The target was an archaeal THUMP domain-containing protein, possibly represented here by a single domain.

Target sequence: MDVNLLVSYDPKAGYMGGKNEIHDVLTKIGDQKSVQELLVPGIIGVKTKLDARQVVEDVRELFLADPLSLNSTLKWVPVDAWCDASVQEIVKIVKDDVKDLITSDDLYAVEFIKHRGELHHDEVVDAVVSWIKGKVNLERPQKIIRIELFDKKASVTLLRPKDVFSIAKT

The binder was a nanobody, numbered sequentially along its chain rather than by an antibody scheme.

Starting sequence: QVQLVETGGGLVQPGGSLRLSCTASGFTFDYYVMTWYRQAPGKQRELVAVISNDGSRTNYTDSVRGRFTISRDNTKNMVYLQMNSLKPEDTAVYYCNVEFSDSWGQGTQVTVSS

Folding the sequences together gives this model.
């Protein structure tokens, strides 16, 4: 799976409202050829040639410049990697790509978000934490290991808090 | 455990002024865009104002532009809304919010009535 961006949309706008706004935003930012896939009701996966973290920052700037320009999408989250939805595959990504980016002095959290699927939260989180040298801090993490479950696939992303943008439902 | 507490609402005559305050806790305040929303009875919650994380950029909905000013104090974890030239149409419960959270405080009631 080569989706590098997850975008949630307002149920009032529906899938087509979300799809159209994502296309309009990415076109403004410089990618008129992005590909979209509905992953679950409410969440669209996006493949863009653009750097996903820069896209999130550009979306934030669009909101500041014209808050009404974002009336269908709610949350924009980058994705670093995909795997099969298993503890073993998630841990493999964490060991290979994440653990060395979190030092013993870092404050971090693990976020496990189950949109669809049967993996057990504590089993995933406990297995991931066992490989990380940093200090768990749920209140003020500097780094977040975000894991999202979509039935047979899982995303794994290492975030700073500013790498995500969201607006509240109206 | 995001917590947002709005204060400063009240009853005011048309043309009057109020200053709303929002105390924020449970997150790293200066990382995030902050907003004010309002909700009149029977209507959807609507965006009023937005302020960037460092306070350098602001924007407003057209109905309040020129009358309302959003500001923040990152040393105190506070967001403010200065409301001048108040109109009966500004009557609503006012809420602050933070960009990563769908958590809401109780809001503060503003009533503009003669």

The site on the target joined a helical patch, running from Arg60 to Pro67, with a stretch from Pro161 to Thr170 that included a short strand. The nanobody met it with all three CDR loops and several framework residues. Nothing was measured experimentally; all structures and binding effects were computational predictions. Each step modified the template, meaning the best design up to that point.

## Step 1: F27Y/N59S

Once F27Y/N59S was made, the binder was predicted to grip the target far more loosely than the template did. Phe27 in CDR1 had only grazed the target's Glu139 and Arg140, whereas Asn59 in CDR2 had hydrogen-bonded to the target backbone at Leu64 and Ala65 and rested against Pro67. Serine may have been too short to keep those bonds, but the variant had no reliable pose to inspect.

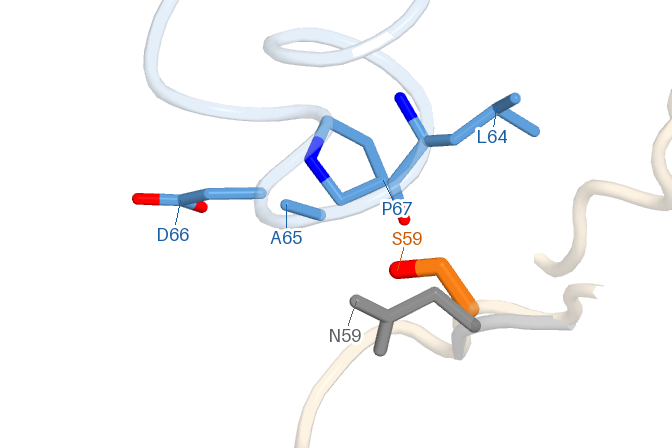
N59S, overlaid on the template's pose near target Leu64 to Pro67, with the old side chain gray, the new one orange and target residues blue. Throughout, dashed lines are the polar contacts of just the one model drawn; the description keeps to bonds found in a majority of the models.

## Step 2: I51E/S52I

The computed consequence of I51E/S52I was a large loss in binding. In CDR2, Ile51 had brushed the target's Leu64 and Ser52 had lain against it. The variant could not be placed with confidence. Isoleucine may have crowded that contact, or glutamate may have unsettled a position that usually faces the nanobody's core.

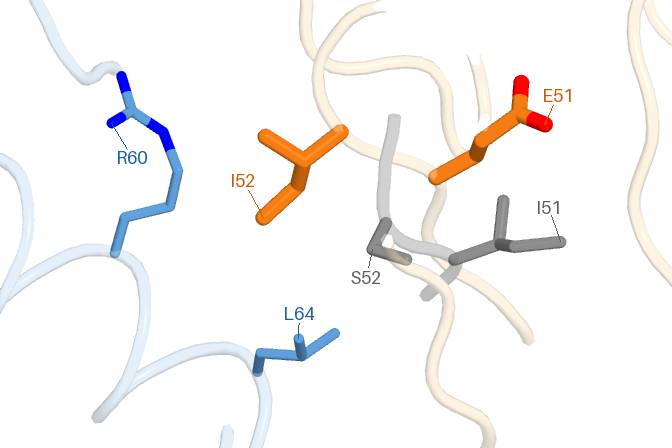
I51E/S52I beside target Arg60 and Leu64.

## Step 3: I51L/D102L

In the model, the I51L/D102L variant bound less tightly than the template. Leu51 kept the faint contact with target Leu64, while Leu102 in CDR3 lost aspartate's light touch on target Ala168 and Lys169. The binder's Val50 gained packing against Pro67, but its Glu99 lost a backbone hydrogen bond to Ser166, which perhaps mattered more.

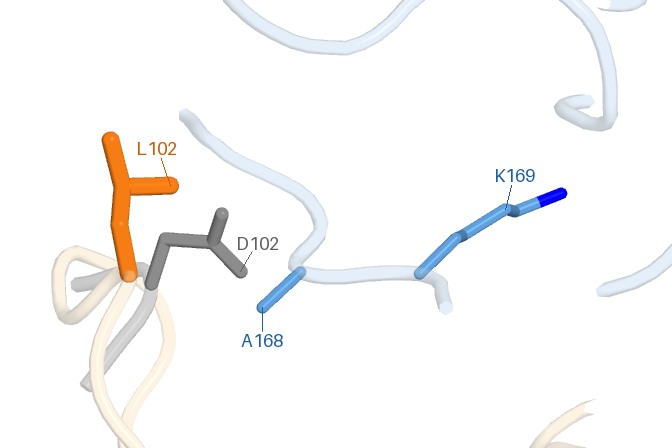
D102L near target Ala168 and Lys169.

## Step 4: Y32F/E99D

The Y32F/E99D variant looked, by prediction, like a much worse binder. Tyr32 in CDR1 had rested on the target's Pro161. Glu99 in CDR3 had formed a salt bridge with target Arg60, packed against Phe165 and made the backbone bond to Ser166. No dependable pose emerged. Aspartate retains the charge but is one carbon shorter, so it may have lacked the necessary reach.

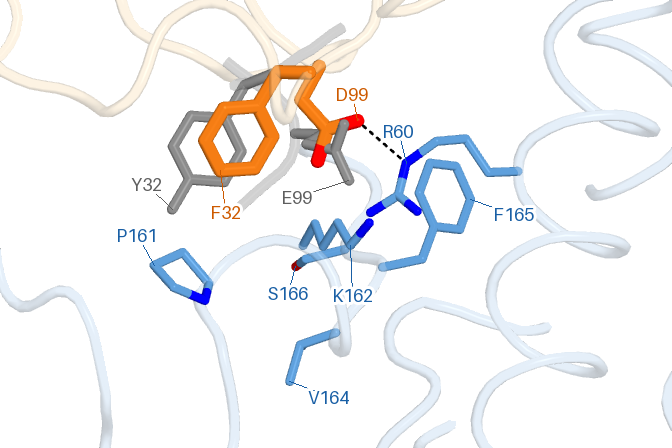
Y32F/E99D with target Arg60, Pro161, Phe165 and Ser166.

## Step 5: Y31L/S52R

Predicted affinity fell steeply with Y31L/S52R. Tyr31 in CDR1 had lain against the target's Pro161, and Ser52 against its Leu64. Leucine remains nonpolar, whereas arginine brings length and charge to a position held by a small residue. That may have caused crowding, although the pose was too uncertain to tell.

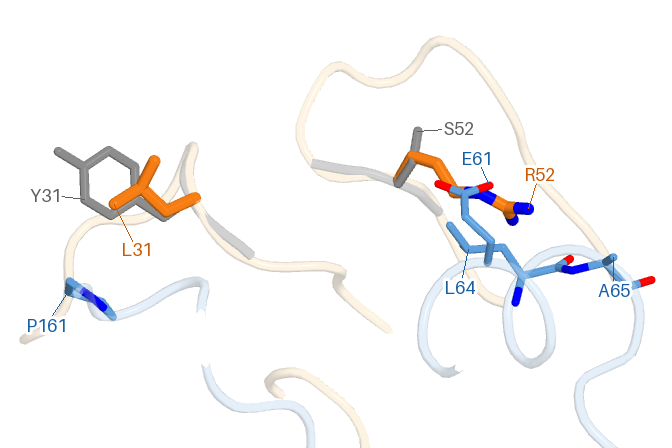
Y31L/S52R, overlaid on the template's pose near target Glu61, Leu64 and Pro161.

## Step 6: V33W/R57V

Binding was modelled for V33W/R57V, and the pair hurt it severely. Val33 in CDR1 had nestled against the target's Arg60 and Leu64, and Arg57 in CDR2 had formed a salt bridge with its Glu61. The new contacts could not be established. Tryptophan may have overfilled the space beside the helix, and valine could not pair with a charge.

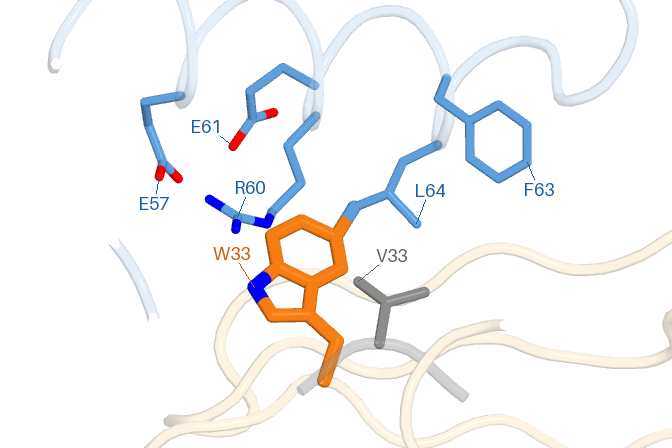
V33W against target Arg60, Phe63 and Leu64.

## Step 7: Y32I/V33Y

With Y32I/V33Y in place, the binder was expected to hold the target much more weakly. These substitutions removed the ring that had met target Pro161 and put a ring where valine had met Arg60 and Leu64. No convincing complex resulted, again consistent with limited room at binder position 33.

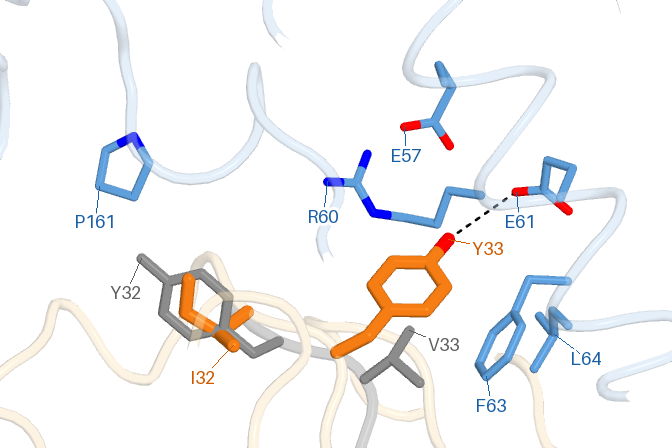
Y32I/V33Y with target Arg60, Leu64 and Pro161.

## Step 8: F27L/R57L

For F27L/R57L, the predicted effect on complex formation was a large loss. The binder gave up a ring lying near target Glu139 and Arg140, together with the salt bridge to Glu61. Its pose was unresolved, and the old contacts did not reveal which change was responsible.

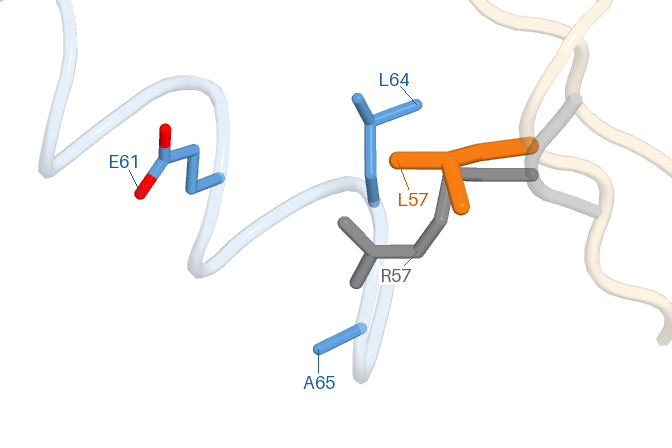
R57L near target Glu61, Leu64 and Ala65.

## Step 9: V33A/N59M

The V33A/N59M variant was computed to bind far less tightly than the template, and it had no trustworthy pose. Alanine offered less surface than valine to the target's Arg60 and Leu64. Methionine lacked the amide that had bonded to the target backbone at Leu64 and Ala65. Either deficit could have weakened the hold on the helix.

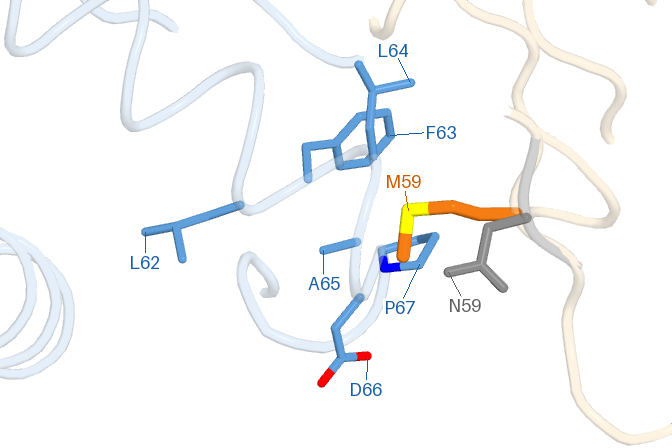
N59M, overlaid on the template's pose beside target Leu62 to Pro67.

## Step 10: F27D/N97V

F27D/N97V appeared in the calculations to make a much poorer binder. Phe27 had only skimmed the target's Glu139 and Arg140, and Asn97 in CDR3 its Ala168. Such slight contacts did not explain the loss, and the variant's placement was uncertain. A disturbance of the binder's own loops was one possibility.

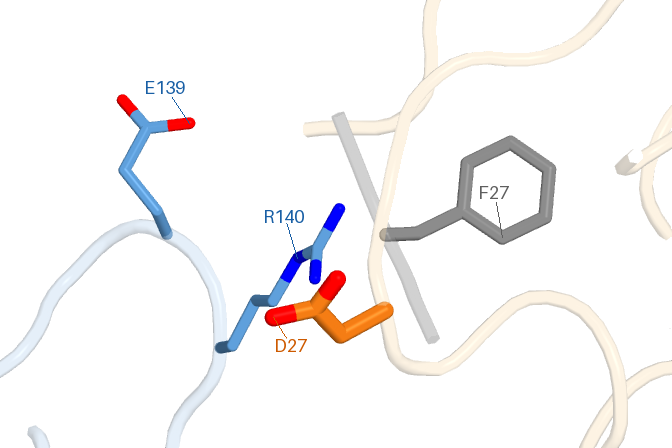
F27D, overlaid on the template's pose near target Glu139 and Arg140.

## Step 11: R57A/N59L

Modelled affinity dropped sharply with R57A/N59L. These side chains could make neither the salt bridge to target Glu61 nor the hydrogen bonds to Leu64 and Ala65, and no firm pose was found. Every replacement of the binder's Asn59 had now accompanied a large loss, suggesting a role for its amide, though none was tested alone.

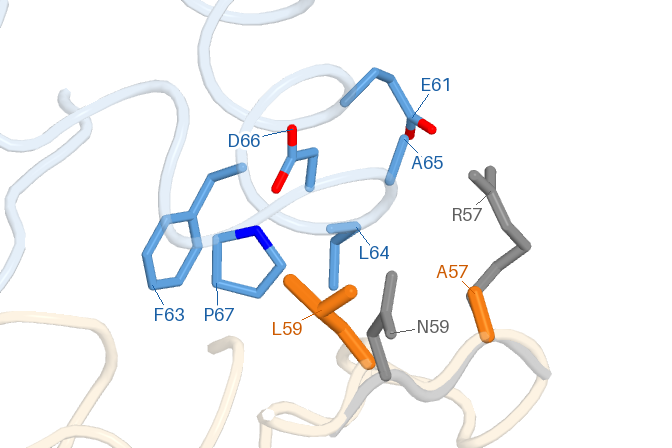
R57A/N59L, overlaid on the template's pose near target Glu61, Leu64, Ala65 and Pro67.

## Step 12: F27Y/F100V

When F27Y/F100V was evaluated, it improved predicted binding. Tyr27 still grazed target Glu139 and Arg140 and now also reached Pro141. In CDR3, Val100 lost phenylalanine's backbone hydrogen bond to target Ser166 and only brushed that residue and Val164. Meanwhile, the binder's Val33 gained packing against target Phe63, so a closer seating on the helix may have outweighed the lost bond.

Neither substitution could be credited alone, although the result pointed toward N59S as the problem in step 1. Both were carried forward into the new template.

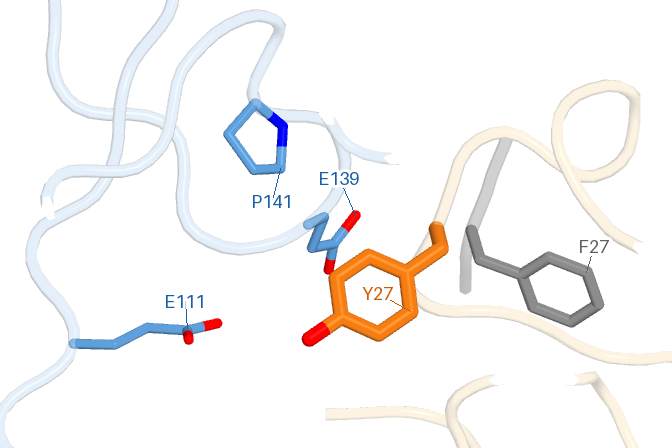
F27Y near target Glu111, Glu139 and Pro141.

## Step 13: Y31N/S52T

After Y31N/S52T, the binder's predicted grip was far looser than the new template's. Tyr31 had by now been packing against both Pro161 and Lys162 of the target, and Ser52 against Leu64. With no credible pose, the cause remained open: asparagine offered little nonpolar surface, and threonine added a branch in a possibly tight space.

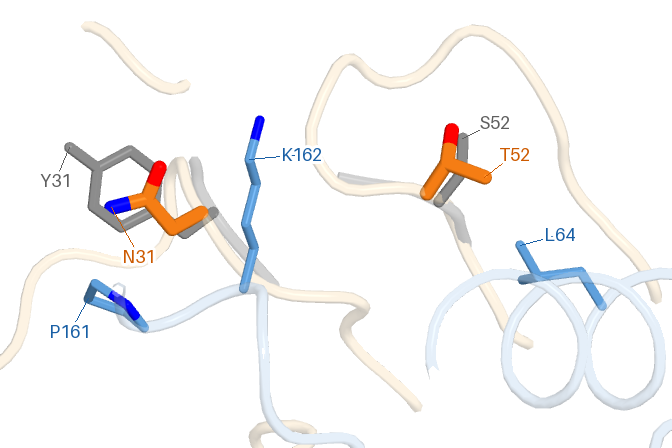
Y31N/S52T with target Leu64, Pro161 and Lys162.

## Step 14: T28A/Y32E

The modelled result of T28A/Y32E was a large loss of binding. In CDR1, Thr28 had lightly touched target Arg140, whereas Ala28 made no lasting contact. Glu32 gave up tyrosine's packing on target Pro161 and merely grazed Ser166. A carboxylate was probably a poor partner for the nonpolar proline ring.

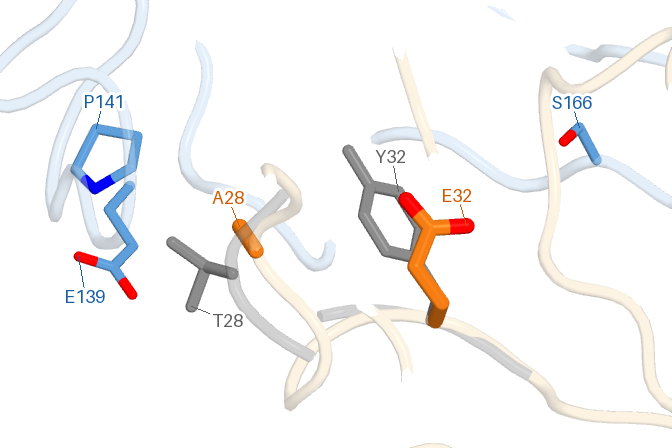
T28A/Y32E near target Glu139, Pro141 and Ser166, with the template overlaid on the variant's pose.

## Step 15: G26H/R57Y

The G26H/R57Y variant was expected to bind much less tightly than the template. Gly26 in CDR1 had just reached the target's Glu139, and Arg57 had paired with its Glu61. The variant's position could not be determined. Histidine may have restricted a backbone that needed glycine's flexibility, or tyrosine may have fitted poorly beside the helix.

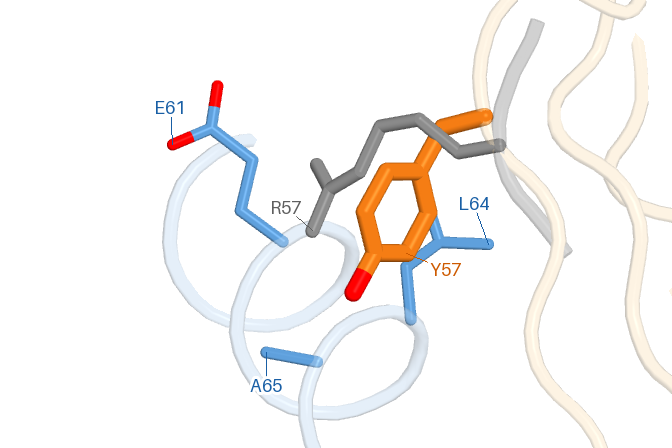
R57Y near target Glu61, Leu64 and Ala65.

## Step 16: N97S/S101Y

By computation, N97S/S101Y looked like a far weaker binder. Both CDR3 positions had skirted the target's Ala168; Ser97 still did, but Tyr101 found no stable contact. The framework's Tyr37 also lost its packing on target Thr170, hinting that this edge of the interface had shifted.

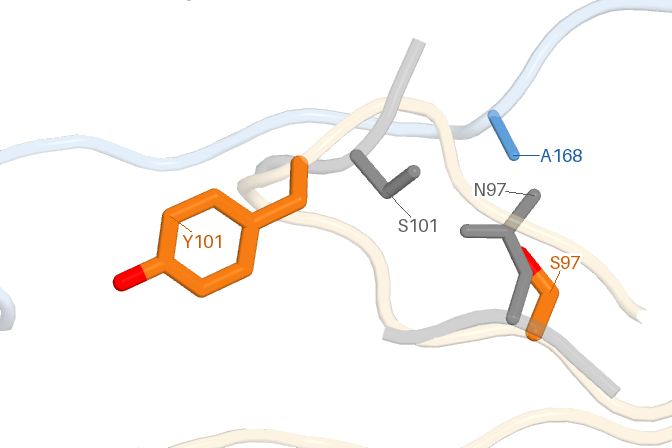
N97S/S101Y beside target Ala168.

## Step 17: Y31R/V33Q

Y31R/V33Q greatly lowered predicted affinity and left no well-defined complex. Arginine brought positive charge to a position that had packed on target Pro161 and Lys162. Glutamine put a polar group where valine had met target Arg60, Phe63 and Leu64. Both plausibly conflicted with their surroundings.

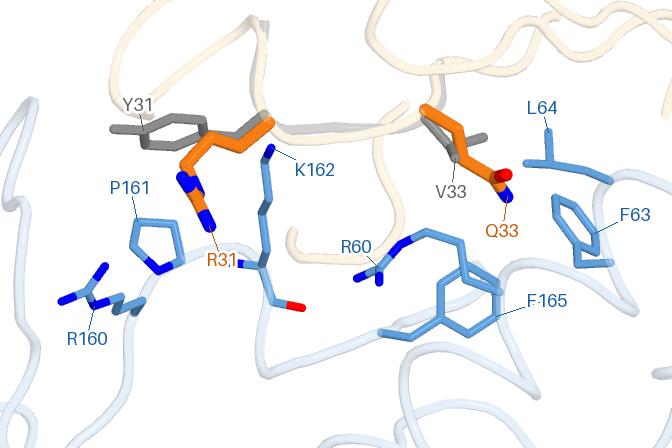
Y31R/V33Q, overlaid on the template's pose near target Arg60, Phe63, Leu64, Pro161 and Lys162.

## Step 18: Y31L/R57I

Binding was computed for Y31L/R57I, and the pair strengthened it. Leu31 preserved the packing on target Pro161 and Lys162, showing that a ring was unnecessary and casting suspicion on S52R in step 5. Ile57 exchanged the salt bridge to target Glu61 for packing against Leu64, perhaps extending the nonpolar cover over the helix.

Valine, leucine, alanine and tyrosine at position 57 had all accompanied losses, but each had a different partner substitution, so isoleucine was not shown to be uniquely suitable. Both substitutions were kept.

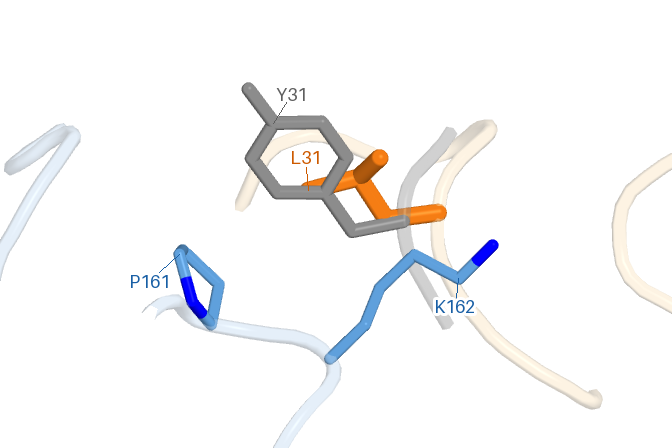
Y31L against target Pro161 and Lys162.

## The resulting design

The best design overall carried F27Y/Y31L/R57I/F100V. It was predicted to bind far better than the starting nanobody, with moderate confidence in the modelled interface.

Final sequence: QVQLVETGGGLVQPGGSLRLSCTASGYTFDLYVMTWYRQAPGKQRELVAVISNDGSITNYTDSVRGRFTISRDNTKNMVYLQMNSLKPEDTAVYYCNVEVSDSWGQGTQVTVSS

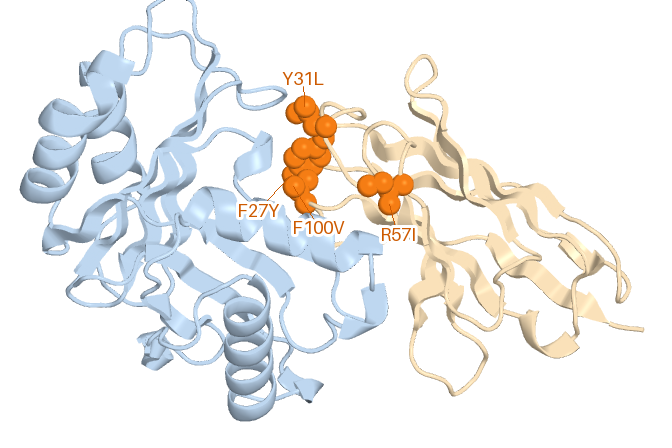
The whole final complex, with the target pale blue, the binder pale orange and side chains that differ from the start as orange spheres.

The predictions favored nonpolar cover over the target's Phe63, Leu64 and Pro67, supplied by the binder's Val33, Leu47, Val50 and Ile57, with a small serine at position 52. Two polar residues completed this surface: Asn59 bonded to the target backbone at Leu64 and Ala65, and Glu99 paired with Arg60 while its backbone bonded to Ser166. Leucine or tyrosine at binder position 31 suited the target's Pro161 and Lys162. The framework's Tyr37 and Arg45 met target Thr170, and Trp104 met Ala168.

The salt bridge to target Glu61 and the hydrogen bond from binder position 100 both appeared dispensable. The predictions argued against enlarging Ser52, making Val33 larger, smaller or polar, replacing Tyr32 or Asn59, shortening Glu99, and placing asparagine or arginine at position 31. Because every substitution was tested with a partner, these cautions remained inferences. Overall, the models favored compact nonpolar side chains against the target's helical patch, with the asparagine and glutamate anchors left intact.